A patch of protein surface that mixes exposed hydrocarbon with charges of both signs poses an awkward problem. A binder has to cover the nonpolar parts while giving each polar group it buries a substitute for the water it displaces. Here that patch belongs to a KEOPS complex Pcc1-like subunit, where it spans helical stretches and a loop, and the binder is a nanobody. All the structures and binding effects described here are computed, and none comes from experiment.

The target sequence is MTEIAVEYAAGNRLRSEAETARRLIDAYLGDRPDVDRVTLSPSGESVFCVSVEGDRIWCTDTREWIDSMEAVTAARRRLSELS

The starting nanobody is QVQLVESGGGLVQTGGSLRLSCAASGRTDGIISMGWFRQAPGKEREFVSSIHWLWGDTFYANSVKGRFTISRDNAKNTVYLQMNSLKAEDTAVYYCAAKDPGGGKVTDPEGYDYWGQGTQVTVSS

In silico complex, binder last:
């Protein structure tokens, strides 16, 4: 069972974007038998990343528009590698 | 609402093959996954296989892995289950099912929103 987390710089400025990414990842990947949960993970670092089992597999620069489907695709790719 | 119609069941000898089809119609644009379940007399409905609607990722019950293959024909809104090397213990009613996101895992029948009426597969020695 695999945990997927959306890690984001602490503060409410990015929480909405992180929750949007989390919901989309959960909708597309959360029903897979190899996914345990999809969570938010606030961070003290200035980051916006998706982690699979604690390994950051996708990160983006939040000065630009965040494409949550890129995050979904990256997480799906890592899940395929682990299976 | 989604309607699912199975076909392709029948009687086959051990070691034989069958191909099941499940045609989906109605509002299919919300479906995230389709799958096959089976139920033998006196037993609970069990997961056989699933296929992800967007990327085609597949999952199989251990009892059928290597013998059964799920696939999808995008143009026909149809999923298939190719069953090879059939055994007596594969005898069951096979159900096609489809799910919206959420509600549970693809391996859990409670997670599925739409069901077909089933098609009988009987494997004789």

Residues are numbered sequentially along each chain, without an antibody numbering scheme. The target's helices contribute Ala27, Tyr28, Leu29, Val72 and Arg76, and its loop contributes Asp31, Arg32, Pro33 and Asp34. The nanobody meets them with Ile32 from CDR1, positions 52 to 59 from CDR2 and positions 99 to 107 from CDR3. Each round changes the reference, meaning the best nanobody so far, and is judged against it.

Round 1 combines p.Ile32Trp + p.Asp57Glu + p.Phe59Tyr + p.Lys105Asn, and predicted binding is greatly reduced. In the reference, Ile32 rests against target Tyr28, Asp57 forms salt bridges with target Arg32 and Arg76, and Phe59 covers target Arg32 and Pro33. Lys105 hydrogen-bonds to the target backbone at Gly30, Arg32 and Val35. The variant cannot be placed reliably, so its contacts are unknown and no single change can be blamed.

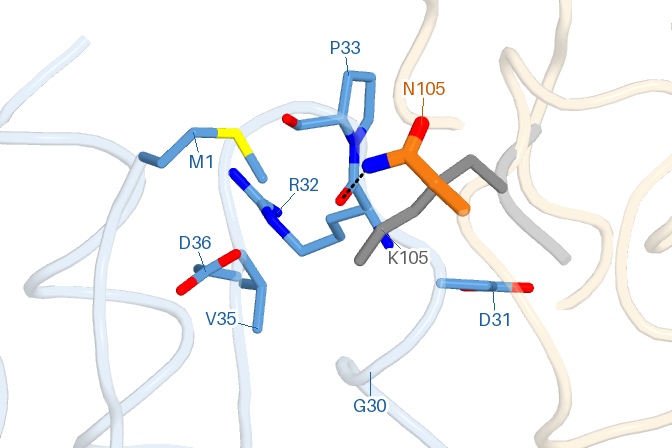
The p.Lys105Asn change beside target Gly30, Asp31, Arg32 and Val35, with the old side chain gray, the new one orange and target residues blue. Each close-up shows one of several predicted models, with close polar atoms joined by dashes; the description keeps to bonds found in a majority of the models.

Round 2, p.His52Tyr + p.Pro101Leu + p.Gly102Ala + p.Lys105Leu, is predicted to bind worse. His52 hydrogen-bonds to the backbone of target Tyr28, whereas Tyr52 bonds to that of target Arg32. Leu101 gives up proline's contact with target Ala27, which Ala102 takes over, and the backbone hydrogen bond to target Asp31 passes from nanobody position 102 to Gly103. Leu105 still touches target Asp31 but lacks lysine's hydrogen-bonding tip. The cost cannot be apportioned among these rearrangements.

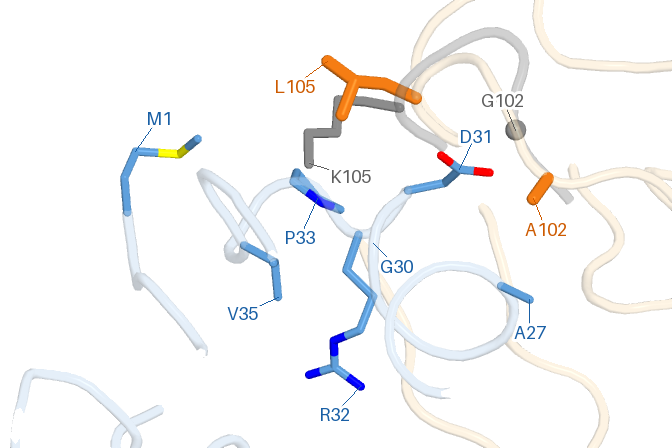
The p.Lys105Leu and p.Gly102Ala changes near target Ala27, Asp31 and Arg32.

In round 3, p.Gly102Arg is predicted to weaken binding. An arginine near target Asp31 might seem attractive, but Arg102 finds no lasting partner, and glycine's backbone hydrogen bond to that aspartate disappears. Nanobody Ser33 gains a bond to it, while Ile32 loses target Tyr28. Glycine may allow a close backbone approach that a large side chain prevents.

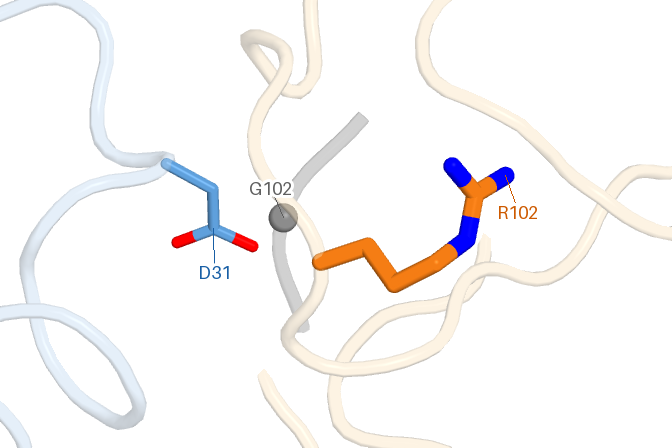
The p.Gly102Arg change with target Asp31.

With p.Asp57Phe + p.Phe59Gln + p.Gly102Val + p.Thr107Val, round 4 comes out far behind in the prediction. No trustworthy complex emerges. The changes remove the charge facing target Arg32 and Arg76, the ring over target Pro33 and the glycine beside target Asp31, and they also replace Thr107, another neighbor of that proline. Any of these could contribute.

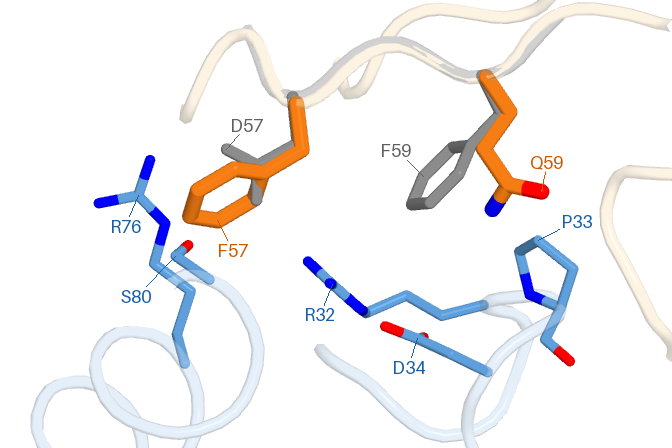
The p.Asp57Phe and p.Phe59Gln changes near target Arg32, Pro33 and Arg76, with the variant laid onto the reference pose.

Round 5 makes p.Phe59Leu alone, and predicted binding is reduced. Leucine keeps the contact with target Pro33 but loses target Arg32, and nanobody Val106 also slips off the proline. A flat aromatic face can lie against both a proline ring and an arginine side chain, which the smaller, branched leucine apparently cannot.

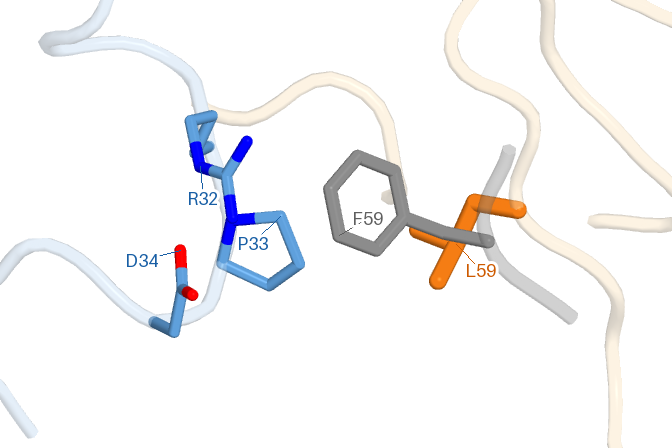
The p.Phe59Leu change beside target Arg32, Pro33 and Asp34.

Round 6 tries p.Trp55Phe, which is predicted to strengthen binding. Like tryptophan, phenylalanine in this CDR2 position nestles among target Tyr28, Leu29, Val72 and Arg76, and its backbone now hydrogen-bonds to the arginine as well. The smaller ring probably lets the loop settle more comfortably against the helices while covering the same residues. Phe55 joins the reference.

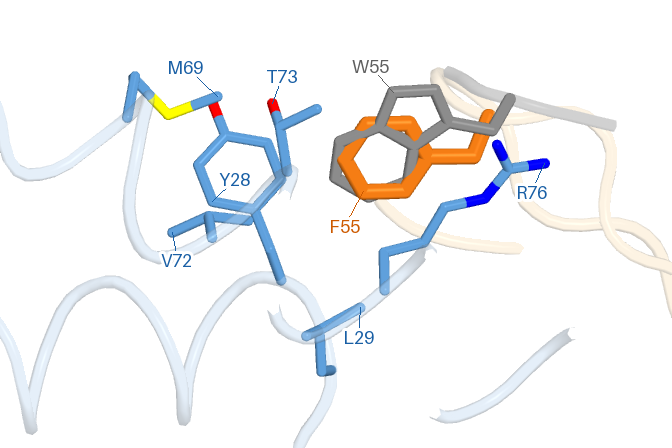
The p.Trp55Phe change among target Tyr28, Leu29, Val72 and Arg76.

For round 7, p.Ile32Leu + p.Leu54Phe + p.Asp57Glu + p.Phe59Tyr is predicted to impair binding severely. Glu57 preserves the salt bridges to target Arg32 and Arg76, and Phe54 touches target Tyr28 as leucine does. However, Leu32 shifts from target Tyr28 to Asp31, and Tyr59 keeps target Pro33 but loses Arg32. These modest differences hardly explain so large a drop, a reminder that conservative changes can be costly together.

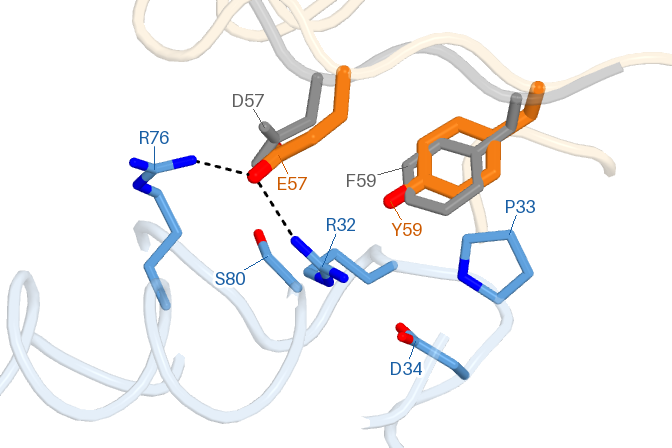
The p.Asp57Glu and p.Phe59Tyr changes near target Arg32, Pro33 and Arg76.

Round 8, p.Lys105Asp, comes out behind in the prediction. Aspartate touches target Asp31 and Pro33, but cannot donate the hydrogen bonds that lysine gives to the target loop's backbone. It also sets a negative charge beside target Asp31. Repulsion may therefore matter as much as the missing bonds, and this change cannot separate the two.

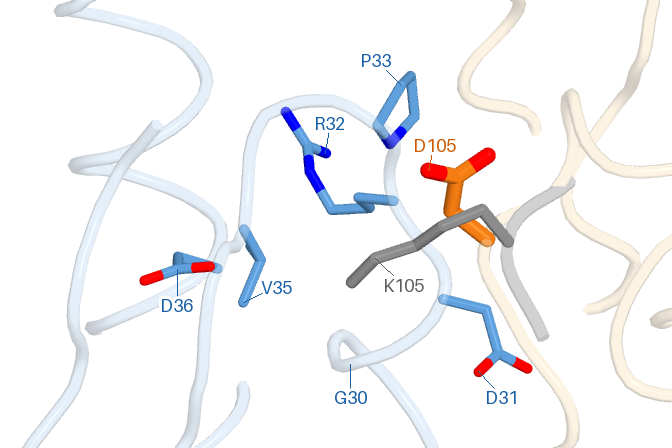
The p.Lys105Asp change beside target Gly30, Asp31, Arg32, Pro33 and Val35.

In round 9, p.Ile32Leu + p.Leu54Arg + p.Phe55Tyr + p.Lys99Gly is predicted to bind far worse. The variant has no dependable position on the target. In the reference, Ile32, Leu54 and Phe55 all touch target Tyr28, and the changes bring a charge and a hydroxyl into that nonpolar cluster. Gly99 also cannot replace lysine's salt bridge with target Asp31. Either disturbance is a plausible cause.

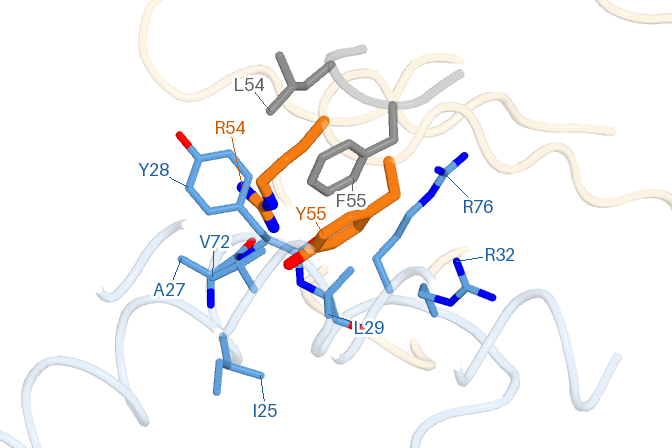
The p.Phe55Tyr and p.Leu54Arg changes near target Tyr28, Leu29, Val72 and Arg76, with the variant laid onto the reference pose.

Round 10 introduces p.Phe59Thr, and predicted binding is sharply reduced. Like leucine earlier, threonine retains target Pro33 and loses target Arg32. It is smaller and more polar still, so it probably covers this stretch of loop poorly. Both single changes point to the value of phenylalanine's broad ring.

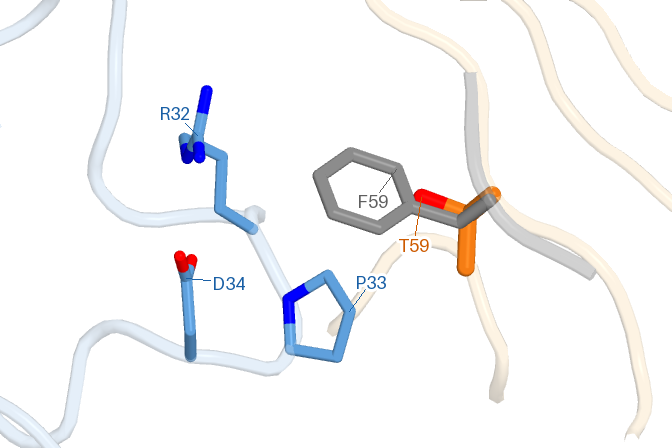
The p.Phe59Thr change beside target Arg32, Pro33 and Asp34.

Round 11 brings p.His52Tyr + p.Asp57Tyr + p.Phe59Met + p.Gly104Lys and is predicted to weaken binding greatly. Its placement is too uncertain to read contacts from. Three changes alter the CDR2 face that meets target Tyr28, Arg32, Pro33 and Arg76, including its negative charge. The fourth puts a long side chain where a CDR3 glycine only grazes target Asp31. Their effects cannot be separated.

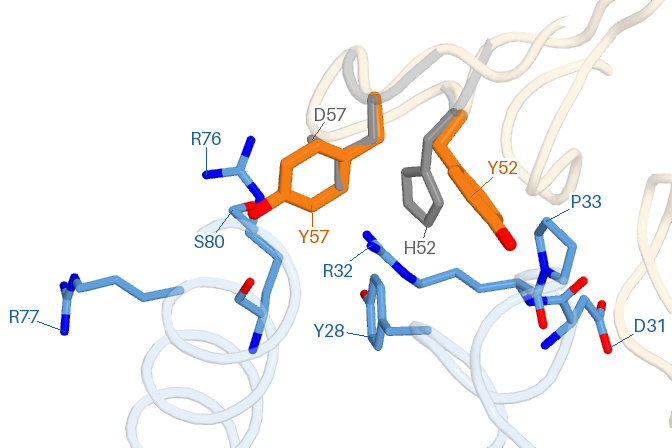
The p.His52Tyr and p.Asp57Tyr changes near target Tyr28, Arg32 and Arg76, with the variant laid onto the reference pose.

In round 12, p.Asp57Asn falls far behind in the prediction. Asparagine is nearly the same size and shape as aspartate, but is neutral and cannot form salt bridges with target Arg32 and Arg76. That one substitution leaves the model without a reliable binding arrangement, which suggests that the negative charge between the arginines anchors the interface.

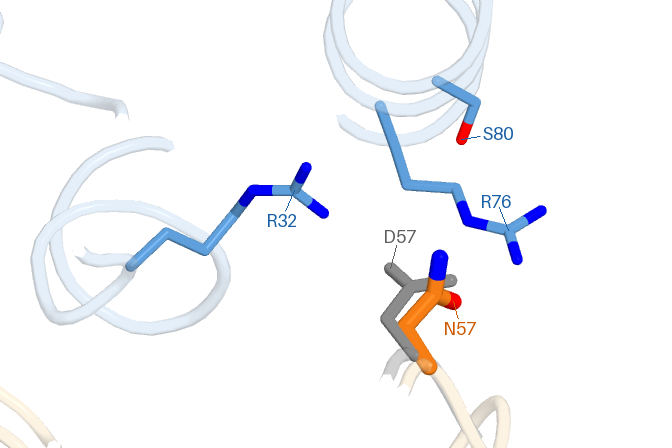
The p.Asp57Asn change near target Arg32, Arg76 and Ser80, with the variant laid onto the reference pose.

Round 13, p.Pro101Trp, is predicted to impair binding substantially. Tryptophan keeps proline's contact with target Ala27 and reaches target Tyr28 too, but neighboring Gly102 loses its backbone hydrogen bond to target Asp31. Proline restricts backbone rotation and may hold CDR3 in the shape that bond needs. The added surface evidently does not compensate.

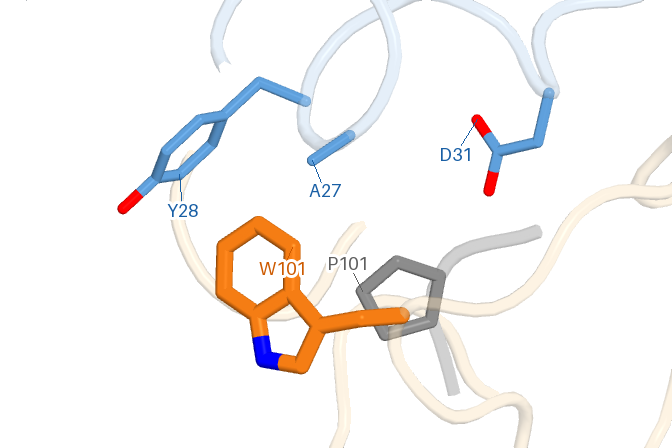
The p.Pro101Trp change near target Ala27, Tyr28 and Asp31.

With p.Ile32Val in round 14, predicted binding is reduced. Valine is one carbon shorter than isoleucine, and it loses target Tyr28 while only brushing target Ala27 and Asp31. This CDR1 position seems to need enough reach to make firm contact with the target.

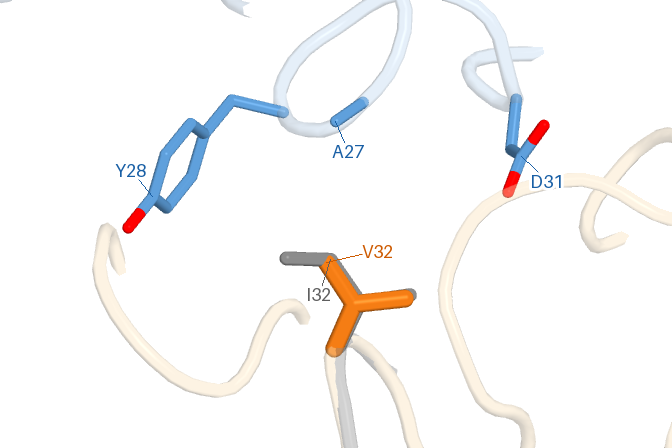
The p.Ile32Val change near target Ala27, Tyr28 and Asp31.

Round 15 makes p.His52Phe, and predicted binding is improved. Histidine's hydrogen bond to the backbone of target Tyr28 gives way to a phenyl ring against target Arg32. Nanobody Ile32 moves from target Tyr28 to Asp31, and Phe55 loses both its contact with target Tyr28 and its backbone bond to target Arg76. A snug fit against the arginine may outweigh these losses, especially as histidine pays more to leave water. Phe52 is carried forward.

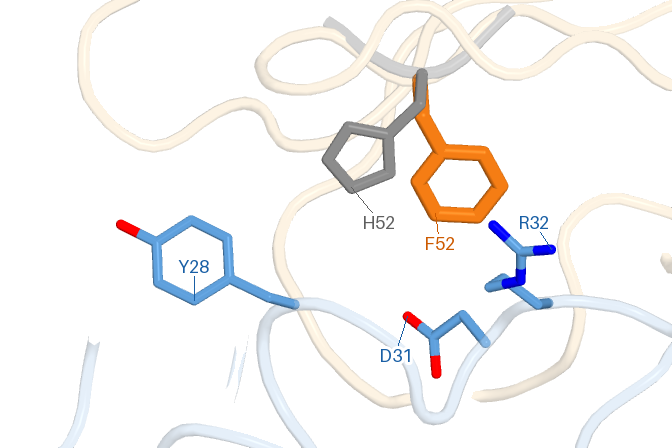
The p.His52Phe change near target Tyr28, Asp31 and Arg32.

Round 16, p.Trp53Leu + p.Lys105Pro + p.Val106Ser + p.Asp113Lys, comes out ahead in the prediction. Nanobody positions 53 and 113 have no persistent target contact before or after. Pro105 lacks lysine's hydrogen bonds and only skims target Asp31, while Ser106 keeps the backbone-to-backbone bond with that residue but loses valine's side-chain contacts. Phe52 gains target Asp31, and Phe55 loses target Leu29.

These contacts do not explain the gain. Proline might stiffen CDR3, but no change is isolated, and all four enter the reference. The bonds made by Lys105 are evidently dispensable in this setting.

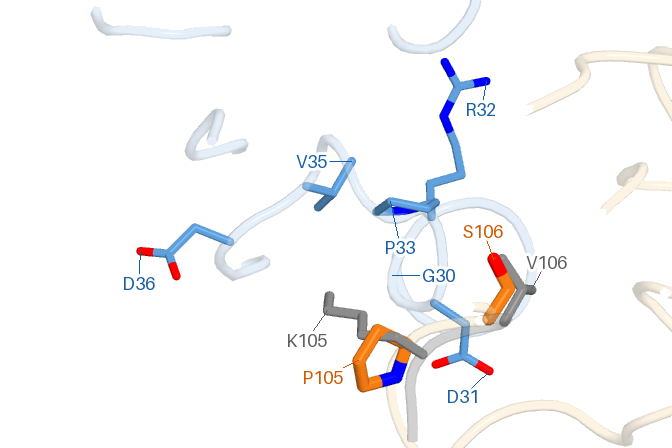
The p.Lys105Pro and p.Val106Ser changes beside target Asp31, Arg32 and Pro33.

In round 17, p.Ile32Gly is predicted to bind worse. Isoleucine now leans on target Asp31, and glycine, with no side chain, holds no contact at all. Together with the valine result, this suggests that bulk here is useful whichever target residue it meets, although extra flexibility in CDR1 could also contribute.

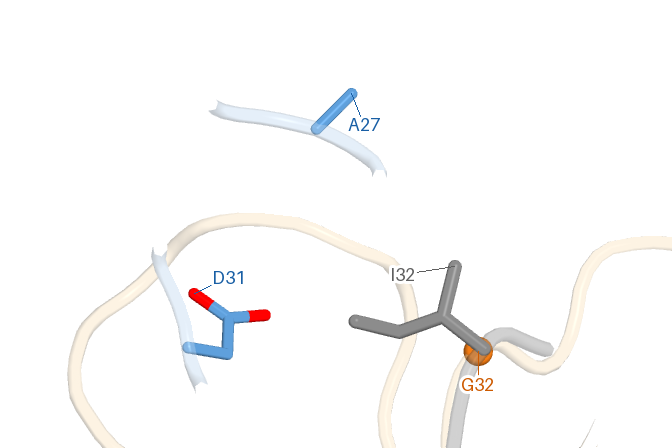
The p.Ile32Gly change near target Ala27 and Asp31.

Round 18 combines p.Ile32Asn + p.Phe52Leu + p.Phe59Leu + p.Gly104Lys, and predicted binding is greatly reduced. The variant cannot be positioned with any certainty. It lacks the rings that cover the target loop, Phe52 at Asp31 and Arg32, and Phe59 from Arg32 to Asp34. It also changes two other neighbors of target Asp31. Losing the rings is a likely cause, though only p.Phe59Leu has been tried alone.

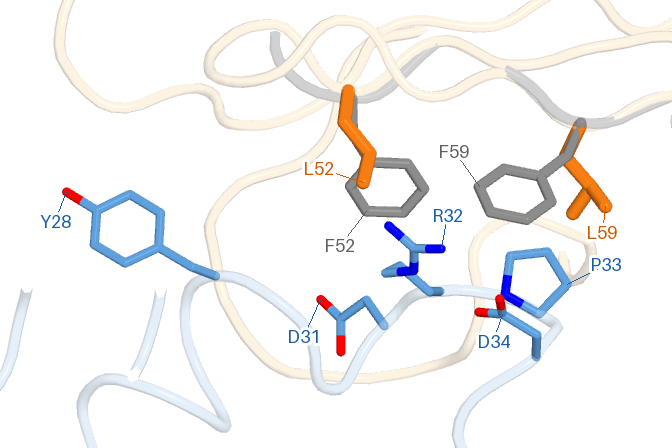
The p.Phe52Leu and p.Phe59Leu changes near target Asp31, Arg32, Pro33 and Asp34, with the variant laid onto the reference pose.

The best design overall is the reference from round 16, which carries p.His52Phe + p.Trp53Leu + p.Trp55Phe + p.Lys105Pro + p.Val106Ser + p.Asp113Lys. It is predicted to bind far better than the starting nanobody, and its interface is modelled with confidence.

Its sequence is QVQLVESGGGLVQTGGSLRLSCAASGRTDGIISMGWFRQAPGKEREFVSSIFLLFGDTFYANSVKGRFTISRDNAKNTVYLQMNSLKAEDTAVYYCAAKDPGGGPSTDPEGYKYWGQGTQVTVSS

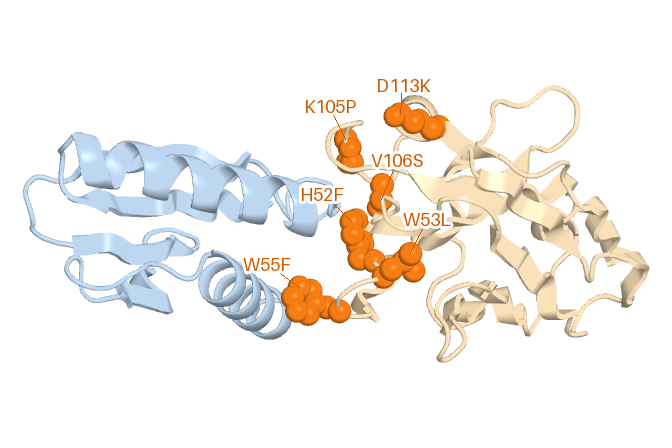
The whole final complex, with the target pale blue, the nanobody pale orange and the side chains that differ from the start as orange spheres.

The predictions favor a CDR2 that combines a negative charge with well-fitted aromatic rings. Nanobody Asp57 bridges target Arg32 and Arg76, while Phe52 and Phe59 lie against the target loop around Arg32. Phe55 suits the helical surface at target Val72 and Arg76 better than tryptophan, and Leu54 covers target Tyr28.

Around target Asp31, the favored design has the bulk of Ile32, a salt bridge from Lys99, and backbone hydrogen bonds from Gly102 and Ser106. Compact Pro101 meets target Ala27, and Thr107 meets target Pro33. The contributions of Leu54, Lys99 and Thr107 are inferred from contacts, since none is changed alone.

The predictions disfavor neutralizing nanobody position 57, shrinking 32 or 59, placing large side chains at 101 or 102, and putting a negative charge at 105. They favor side chains that fit the target's Asp31 to Pro33 loop closely and complement its charges, even when some other contacts are given up.